Minibinder mutations against a bacterial SUF system Fe-S cluster assembly protein

Target, the SUF system Fe-S cluster assembly protein (possibly one domain of it): MTDSPEPLEGAPLIAPSTTDHPLYDKVTEACRTVYDPEIPVNIYDLGLIYTVDISEENDVKIMMTLTAPGCPVAGDMPGWVAEAVEPLDGVKTVDVQLTWEPPWGMDMMSDEARLELGFM

Starting binder: SPQNYLAGVYILFYKFQKRVRENGIGKENYYDVMDEMVLEYYKKHGVEDEEDREFIYNEMKELVDQL

In silico complex, binder last:
Amino acid sequence: MTDSPEPLEGAPLIAPSTTDHPLYDKVTEACRTVYDPEIPVNIYDLGLIYTVDISEENDVKIMMTLTAPGCPVAGDMPGWVAEAVEPLDGVKTVDVQLTWEPPWGMDMMSDEARLELGFM
Amino acid sequence: SPQNYLAGVYILFYKFQKRVRENGIGKENYYDVMDEMVLEYYKKHGVEDEEDREFIYNEMKELVDQL
């Protein structure tokens, strides 16, 4: 299927996410605005966002990973995700947590990210 | 775990390819550039564990060797 984009550009979601919640698209688009300063691809397309869970009360919980432990800039990234999501109309709370499970793999990148970074 | 660096290794390799392309660096100098970039990566990310260092270096070298 080479000529139709998926509704969500392509990070695998490793646990159920509330994809039918009215805020889901806005929250994922907000994640697409977040970049590591040294990488020309947003963190959602890199596959760093693992789950997006939004309660009926509009509490947002995001599980994500980083490209490496210990990077000074990378440690700030959950805060940048929270800052992108918190001002969205209708969002009540935002909780962004790091996880290292499952380990990140190349298949977690969207096709667009792989092409932009030259891994095709 | 060393696997937590895998995404970082792919990003480091992307930067390596960009650097050699933009500066016209020939293959005879690839290992020198790779070694420099890997050492910088260790410092930037606080990579002190020997197992983590070996993983990063070996994965990076495998990618560079395919060029």

All structures here are models, and every effect on binding comes from a computed interface score rather than an experiment.

1. Tyr10→Asn + Lys44→Arg. The starting binder is the first template. Its Tyr10, in helix 1, lies against target Trp104, Met106 and Phe119, while Lys44, in helix 2, forms a salt bridge with target Glu38. The mutant is far inferior by the score and yields no reliable model of the complex. Since arginine keeps the positive charge, losing an aromatic ring from a hydrophobic patch is the likelier cause, though neither mutation is tested alone.

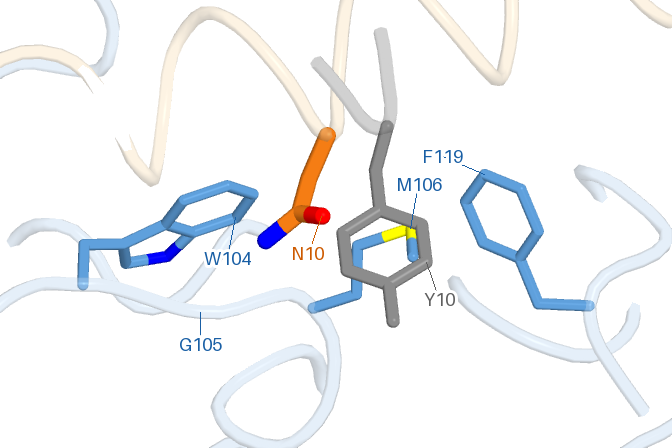
Tyr10→Asn near target Trp104, Met106 and Phe119, with the old side chain in gray, the new one in orange and target residues in blue. The close-ups each come from a single predicted structure, whose polar contacts are dashed; some don't hold up in repeat predictions, and the text doesn't count them.

2. Asn4→Arg. Near the start of helix 1, Asn4 rests on target Pro69 and Trp100. The mutation is predicted to be deleterious. The binder cannot be placed with confidence, so there are no new contacts to read; a long, charged side chain may suit these rings less well than a compact amide.

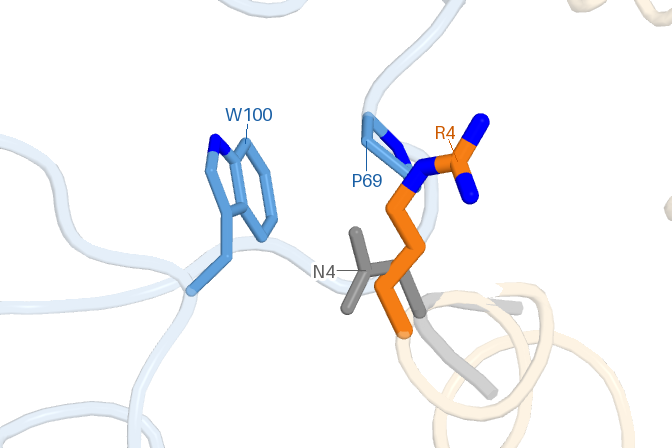
Asn4→Arg beside target Pro69 and Trp100.

3. Gln17→Arg. Gln17, farther along helix 1, has no persistent contact with the target. The substitution is expected to enhance affinity, and this mutant becomes the template. Arg17 hydrogen-bonds to the backbone of target Leu117 and Gly118 and lies against Gly118 and Phe119. Its length and guanidinium donors probably let it reach carbonyls that glutamine cannot hold, extending the interface.

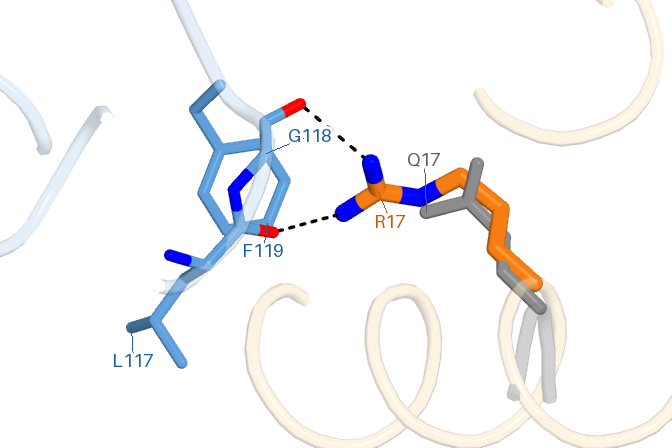
Gln17→Arg with target Leu117, Gly118 and Phe119.

4. Tyr14→His. In helix 1, Tyr14 contacts target Pro40 and Leu117. By the score, the mutant is inferior to the template. His14 stays on Leu117, hydrogen-bonds to its backbone and touches target Phe119, but leaves Pro40. The new bond apparently does not make up for a smaller, more polar ring that no longer spans both nonpolar residues.

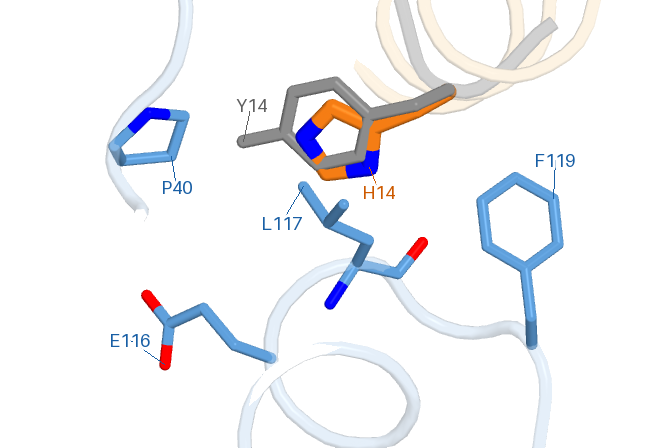
Tyr14→His among target Pro40, Glu116, Leu117 and Phe119.

5. Asn4→Asp + Arg17→His. Asn4 sits on target Pro69 and Trp100, and Arg17 engages the target stretch from Leu117 to Phe119. Together the mutations are expected to reduce affinity sharply. Asp4 keeps the same neighbors, whereas His17 loses hold of the target. The missing arginine bonds are a plausible cause, but a negative charge against nonpolar rings at position 4 may also cost something.

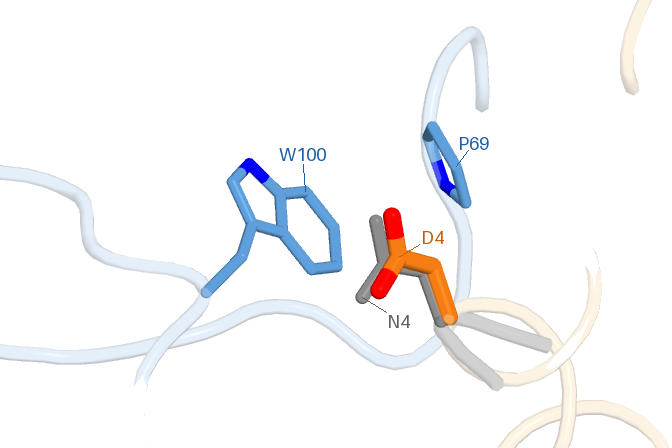
Asn4→Asp next to target Pro69 and Trp100.

6. Ala7→Val. The methyl group of Ala7, in helix 1, nestles against target Thr67 and Trp104. Valine is predicted to be deleterious. It keeps both contacts and reaches target Leu48, and binder Ile11 now touches target Thr67. Added contact need not mean better fit: the branched side chain may crowd the site, and it is also less favorable in a helix.

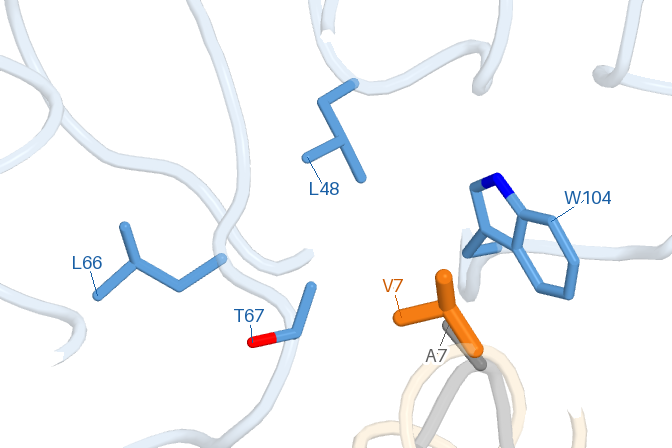
Ala7→Val with target Leu48, Leu66, Thr67 and Trp104.

7. Gly8→Leu + Tyr14→Trp. Gly8, in helix 1, makes a backbone-to-backbone hydrogen bond with target Thr67, and Tyr14 covers target Pro40 and Leu117. This pair is inferior by the score. Leu8 retains the bond and adds target Ala68, Trp14 adds target Ile39, and binder Ile11 meets target Thr67. However, binder Lys15 trades its salt bridge with target Glu38 for a backbone hydrogen bond, and binder Arg17 stops resting on target Gly118. The extra bulk may shift the helix, though which mutation is responsible is unresolved.

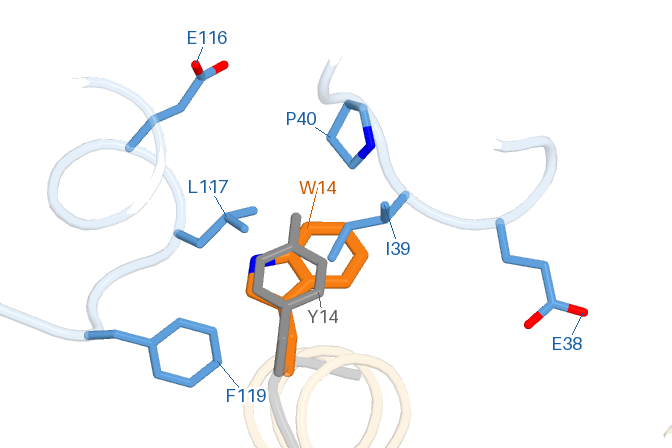
Tyr14→Trp surrounded by target Glu38, Ile39, Pro40, Glu116, Leu117 and Phe119.

8. Asp35→Glu. Asp35 lies in helix 2 without a stable target partner. The change is predicted to be neutral and is not kept. Glu35 also stays clear of the target, as suits a conservative swap outside the interface. Binder His45 loses its contact with target Cys71, at no evident cost.

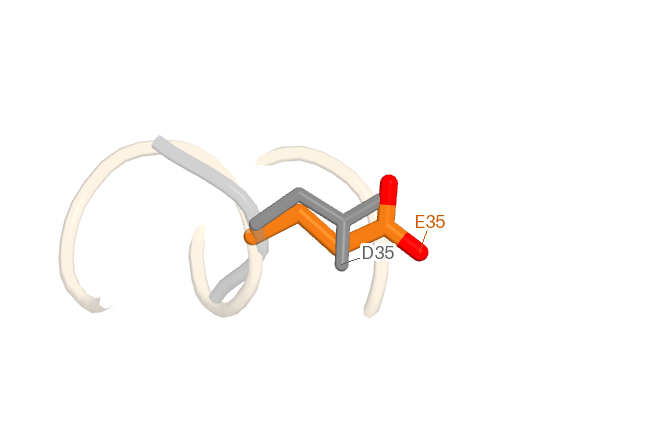
Asp35→Glu, with no target residue near enough to be drawn.

9. Tyr41→Val. From helix 2, Tyr41 only grazes target Ala68. The score is essentially unchanged, and the template stands. Val41 has no lasting target contact, while binder His45 gains a hydrogen bond to the backbone of target Pro69. Either the tyrosine contributes little, or the new bond offsets its removal.

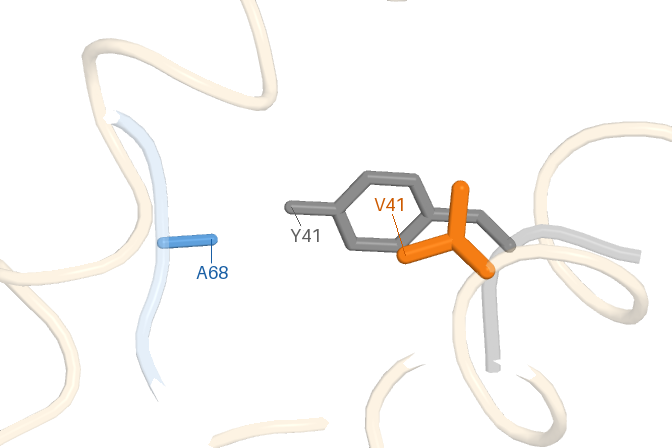
Tyr41→Val near target Ala68.

10. Arg17→Ile. Arg17 bonds to the backbone of target Leu117 and Gly118 and leans on Gly118 and Phe119. A large reduction in affinity is expected. Ile17 makes no consistent target contact, and new packing of binder Ile11 on target Thr67 and binder Tyr14 on target Ile39 does not compensate. This single mutation supports the need for reach and hydrogen-bond donors at position 17.

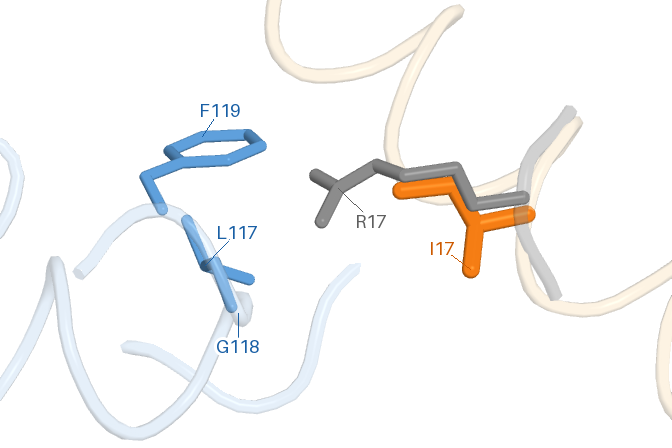
Arg17→Ile opposite target Leu117, Gly118 and Phe119.

11. Phe13→Tyr + Arg17→Gln. Both helix 1 residues touch target Phe119, and Arg17 also bonds to the neighboring target backbone. The combination is predicted to be deleterious. Tyr13 remains on Phe119, but Gln17 merely brushes it and forms neither backbone bond. Undoing the mutation of mutant 3 could account for the result, leaving the effect of the Tyr13 hydroxyl unknown.

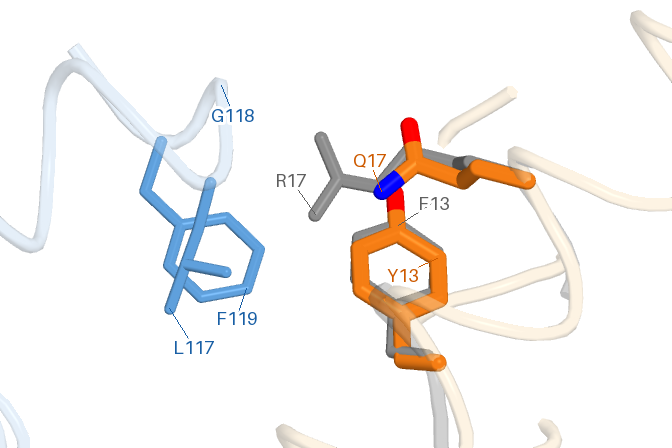
Arg17→Gln and Phe13→Tyr with target Leu117, Gly118 and Phe119.

12. Ala7→Ser. Ala7 is tucked against target Thr67 and Trp104. Serine is far inferior by the score. It touches the same residues, and binder Ile11 gains target Thr67, so the contacts alone do not explain the drop. A hydroxyl may be costly to bury here without a partner, and serine favors a helix less than alanine does.

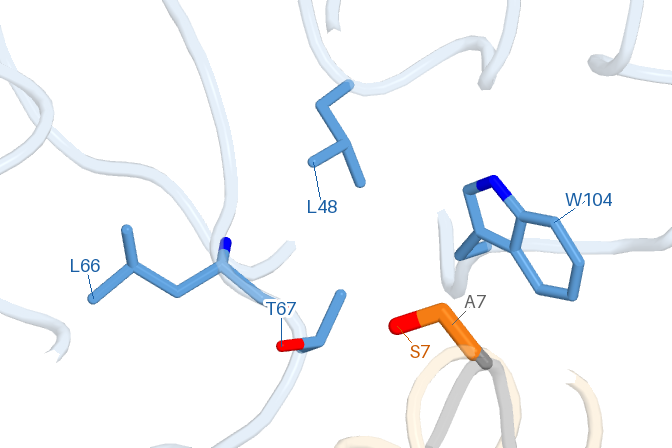
Ala7→Ser amid target Leu48, Leu66, Thr67 and Trp104.

13. Asn4→Arg + His45→Asn. Asn4 contacts target Pro69 and Trp100, while His45, in helix 2, rests on target Cys71. The mutant is expected to have reduced affinity. Arg4 keeps Pro69 but loses Trp100, Asn45 only skims target Ala68, Gly70 and Cys71, and binder Tyr5 comes off Ala68. Packing around this target loop seems looser overall. Arg4 was already unfavorable in mutant 2, so Asn45 cannot be judged separately.

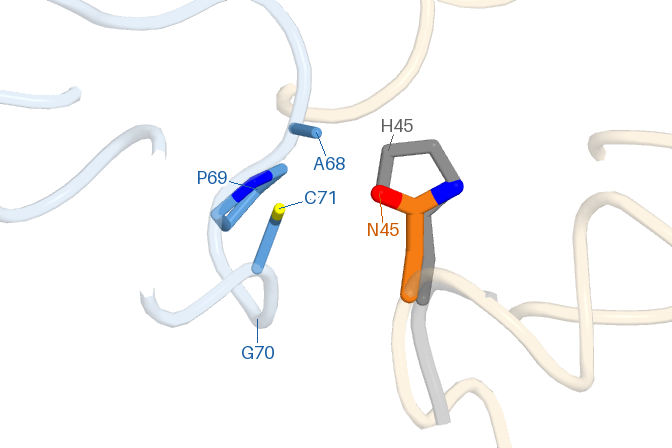
His45→Asn by target Ala68, Pro69, Gly70 and Cys71.

14. Tyr14→Ile + Arg17→Asp. Tyr14 lies across target Pro40 and Leu117, and one helical turn away Arg17 bonds to the backbone of target Leu117 and Gly118. The prediction is strongly deleterious, and no trustworthy bound arrangement emerges. Aspartate is short and cannot donate hydrogen bonds to carbonyls, while isoleucine lacks the broad face of tyrosine. Either or both could be responsible.

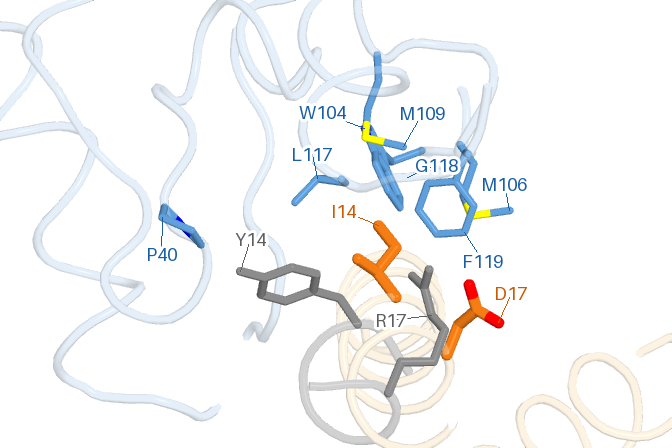
Tyr14→Ile and Arg17→Asp with target residues including Pro40, Leu117, Gly118 and Phe119.

15. Lys15→His + Asp65→Glu. Lys15, in helix 1, forms a salt bridge with target Glu38; Asp65, in helix 3, has no regular target contact. The mutant is superior by the score, and both mutations enter the template. His15 hydrogen-bonds to the backbone of Glu38 in place of the salt bridge, and Glu65 remains off the interface. A less flexible side chain bonding to the backbone may be the advantage, but an indirect contribution from Glu65 cannot be excluded.

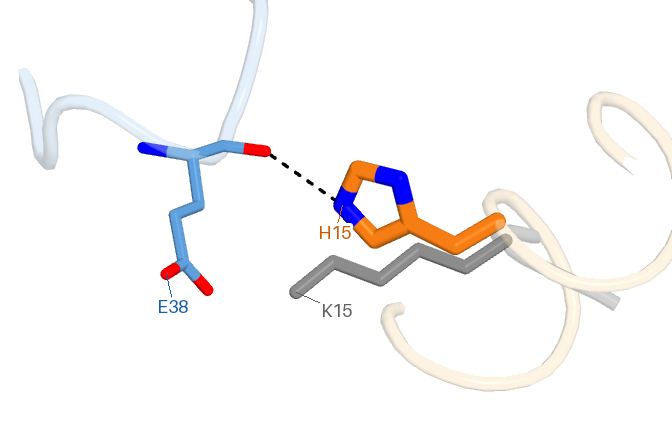
Lys15→His beside target Glu38.

16. Asn29→Glu. Asn29, in helix 2, does not engage the target in any sustained way. Affinity is expected to stay about the same, so the template keeps asparagine. Glu29 finds no partner either, and its charge is presumably too remote to matter.

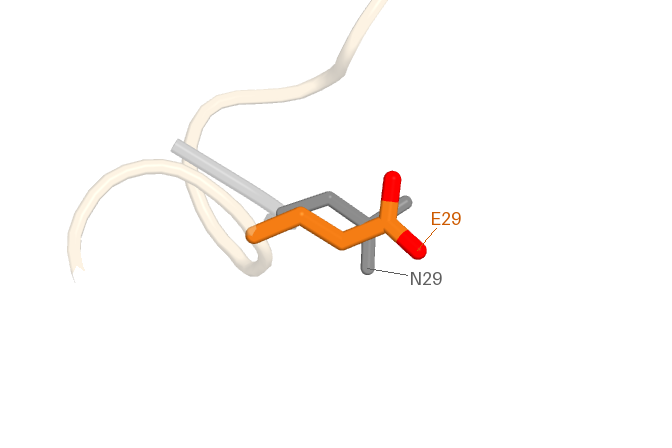
Asn29→Glu, with no target residue within drawing range.

17. Tyr41→Phe. Tyr41 makes only glancing contact with target Ala68. Removing its hydroxyl is predicted to be beneficial, and Phe41 is carried forward. The ring still just reaches Ala68, but binder His45 now packs against that residue and hydrogen-bonds to the backbone of target Pro69. The same bond appeared with Val41 without a net gain, so it is unlikely to be the whole explanation. Keeping the ring while dropping the hydroxyl may help His45 settle against the loop.

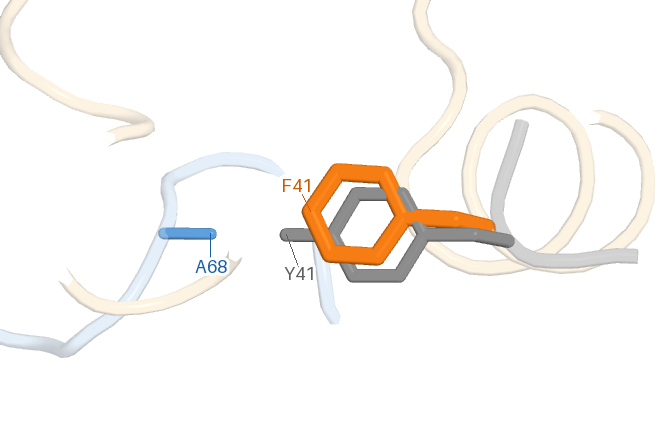
Tyr41→Phe alongside target Ala68.

18. Ala7→Asn + Tyr10→Val. Ala7 touches target Thr67 and Trp104, and Tyr10 covers target Trp104, Met106 and Phe119. This mutant is expected to reduce affinity greatly. Both new residues keep those partners. Binder Gln3, Ile11 and Tyr14 pick up target Pro103, Thr67 and Ile39, respectively, while binder His45 leaves target Ala68. The contacts say little about the size of the loss, which may reflect a polar amide in a tight site, thinner coverage of the hydrophobic patch, or both.

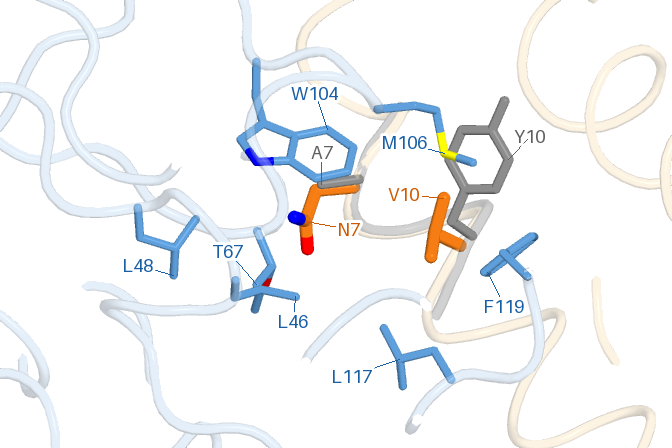
Tyr10→Val and Ala7→Asn with target residues including Thr67, Trp104, Met106 and Phe119.

19. Ala7→Gln. Ala7 again starts against target Thr67 and Trp104. The score rates glutamine far inferior, and the model offers no dependable placement of the binder. Taken with the other variants here, this suggests a site that tolerates neither added bulk nor polarity.

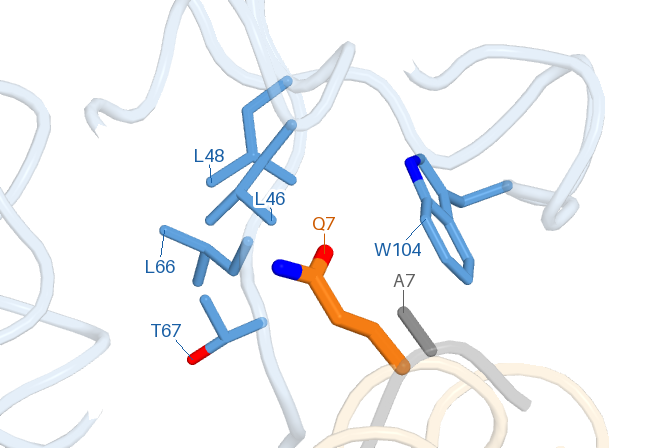
Ala7→Gln near target Leu46, Leu48, Leu66, Thr67 and Trp104.

The best design is mutant 17, which carries Lys15→His + Gln17→Arg + Tyr41→Phe + Asp65→Glu. It is far superior to the starting binder by the score, and its interface is modelled with confidence.

Final binder: SPQNYLAGVYILFYHFRKRVRENGIGKENYYDVMDEMVLEFYKKHGVEDEEDREFIYNEMKELVEQL

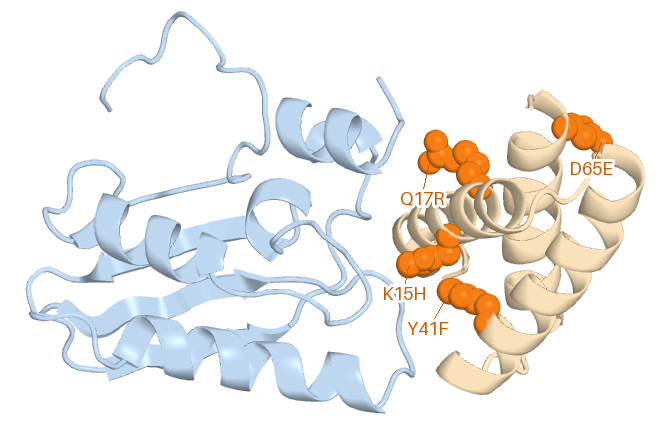
The final complex, with the target in pale blue, the binder in pale orange and side chains that differ from the start as orange spheres.

The predictions favor a binder that lays helix 1 across the target's largely nonpolar loops. Position 7 needs to be small and nonpolar, with alanine preferred against target Thr67 and Trp104, next to the backbone bond from binder Gly8 to Thr67. Tyrosine is favored at position 14, spanning target Pro40 and Leu117, and probably at position 10, over target Trp104, Met106 and Phe119, although Tyr10 is only replaced in double mutants. Binder Asn4, Tyr5, Leu6, Ile11 and Phe13 complete this packing.

Around that core, the models favor side chains that hydrogen-bond to the target backbone. The clearest case is arginine at position 17, reaching target Leu117 and Gly118. Histidine at position 15 bonds to target Glu38, though its benefit is not separated from that of Glu65. In helix 2, Lys44 supplies a salt bridge to Glu38, and phenylalanine at position 41 appears to help His45 fit against the target loop from Ala68 to Cys71.

The predictions argue against larger or polar residues at position 7, shorter side chains at 17, arginine at 4 and histidine at 14. They also discourage enlarging positions 8 and 14 together, even though this adds contacts. The swaps at positions 29 and 35, away from the target, make little computed difference.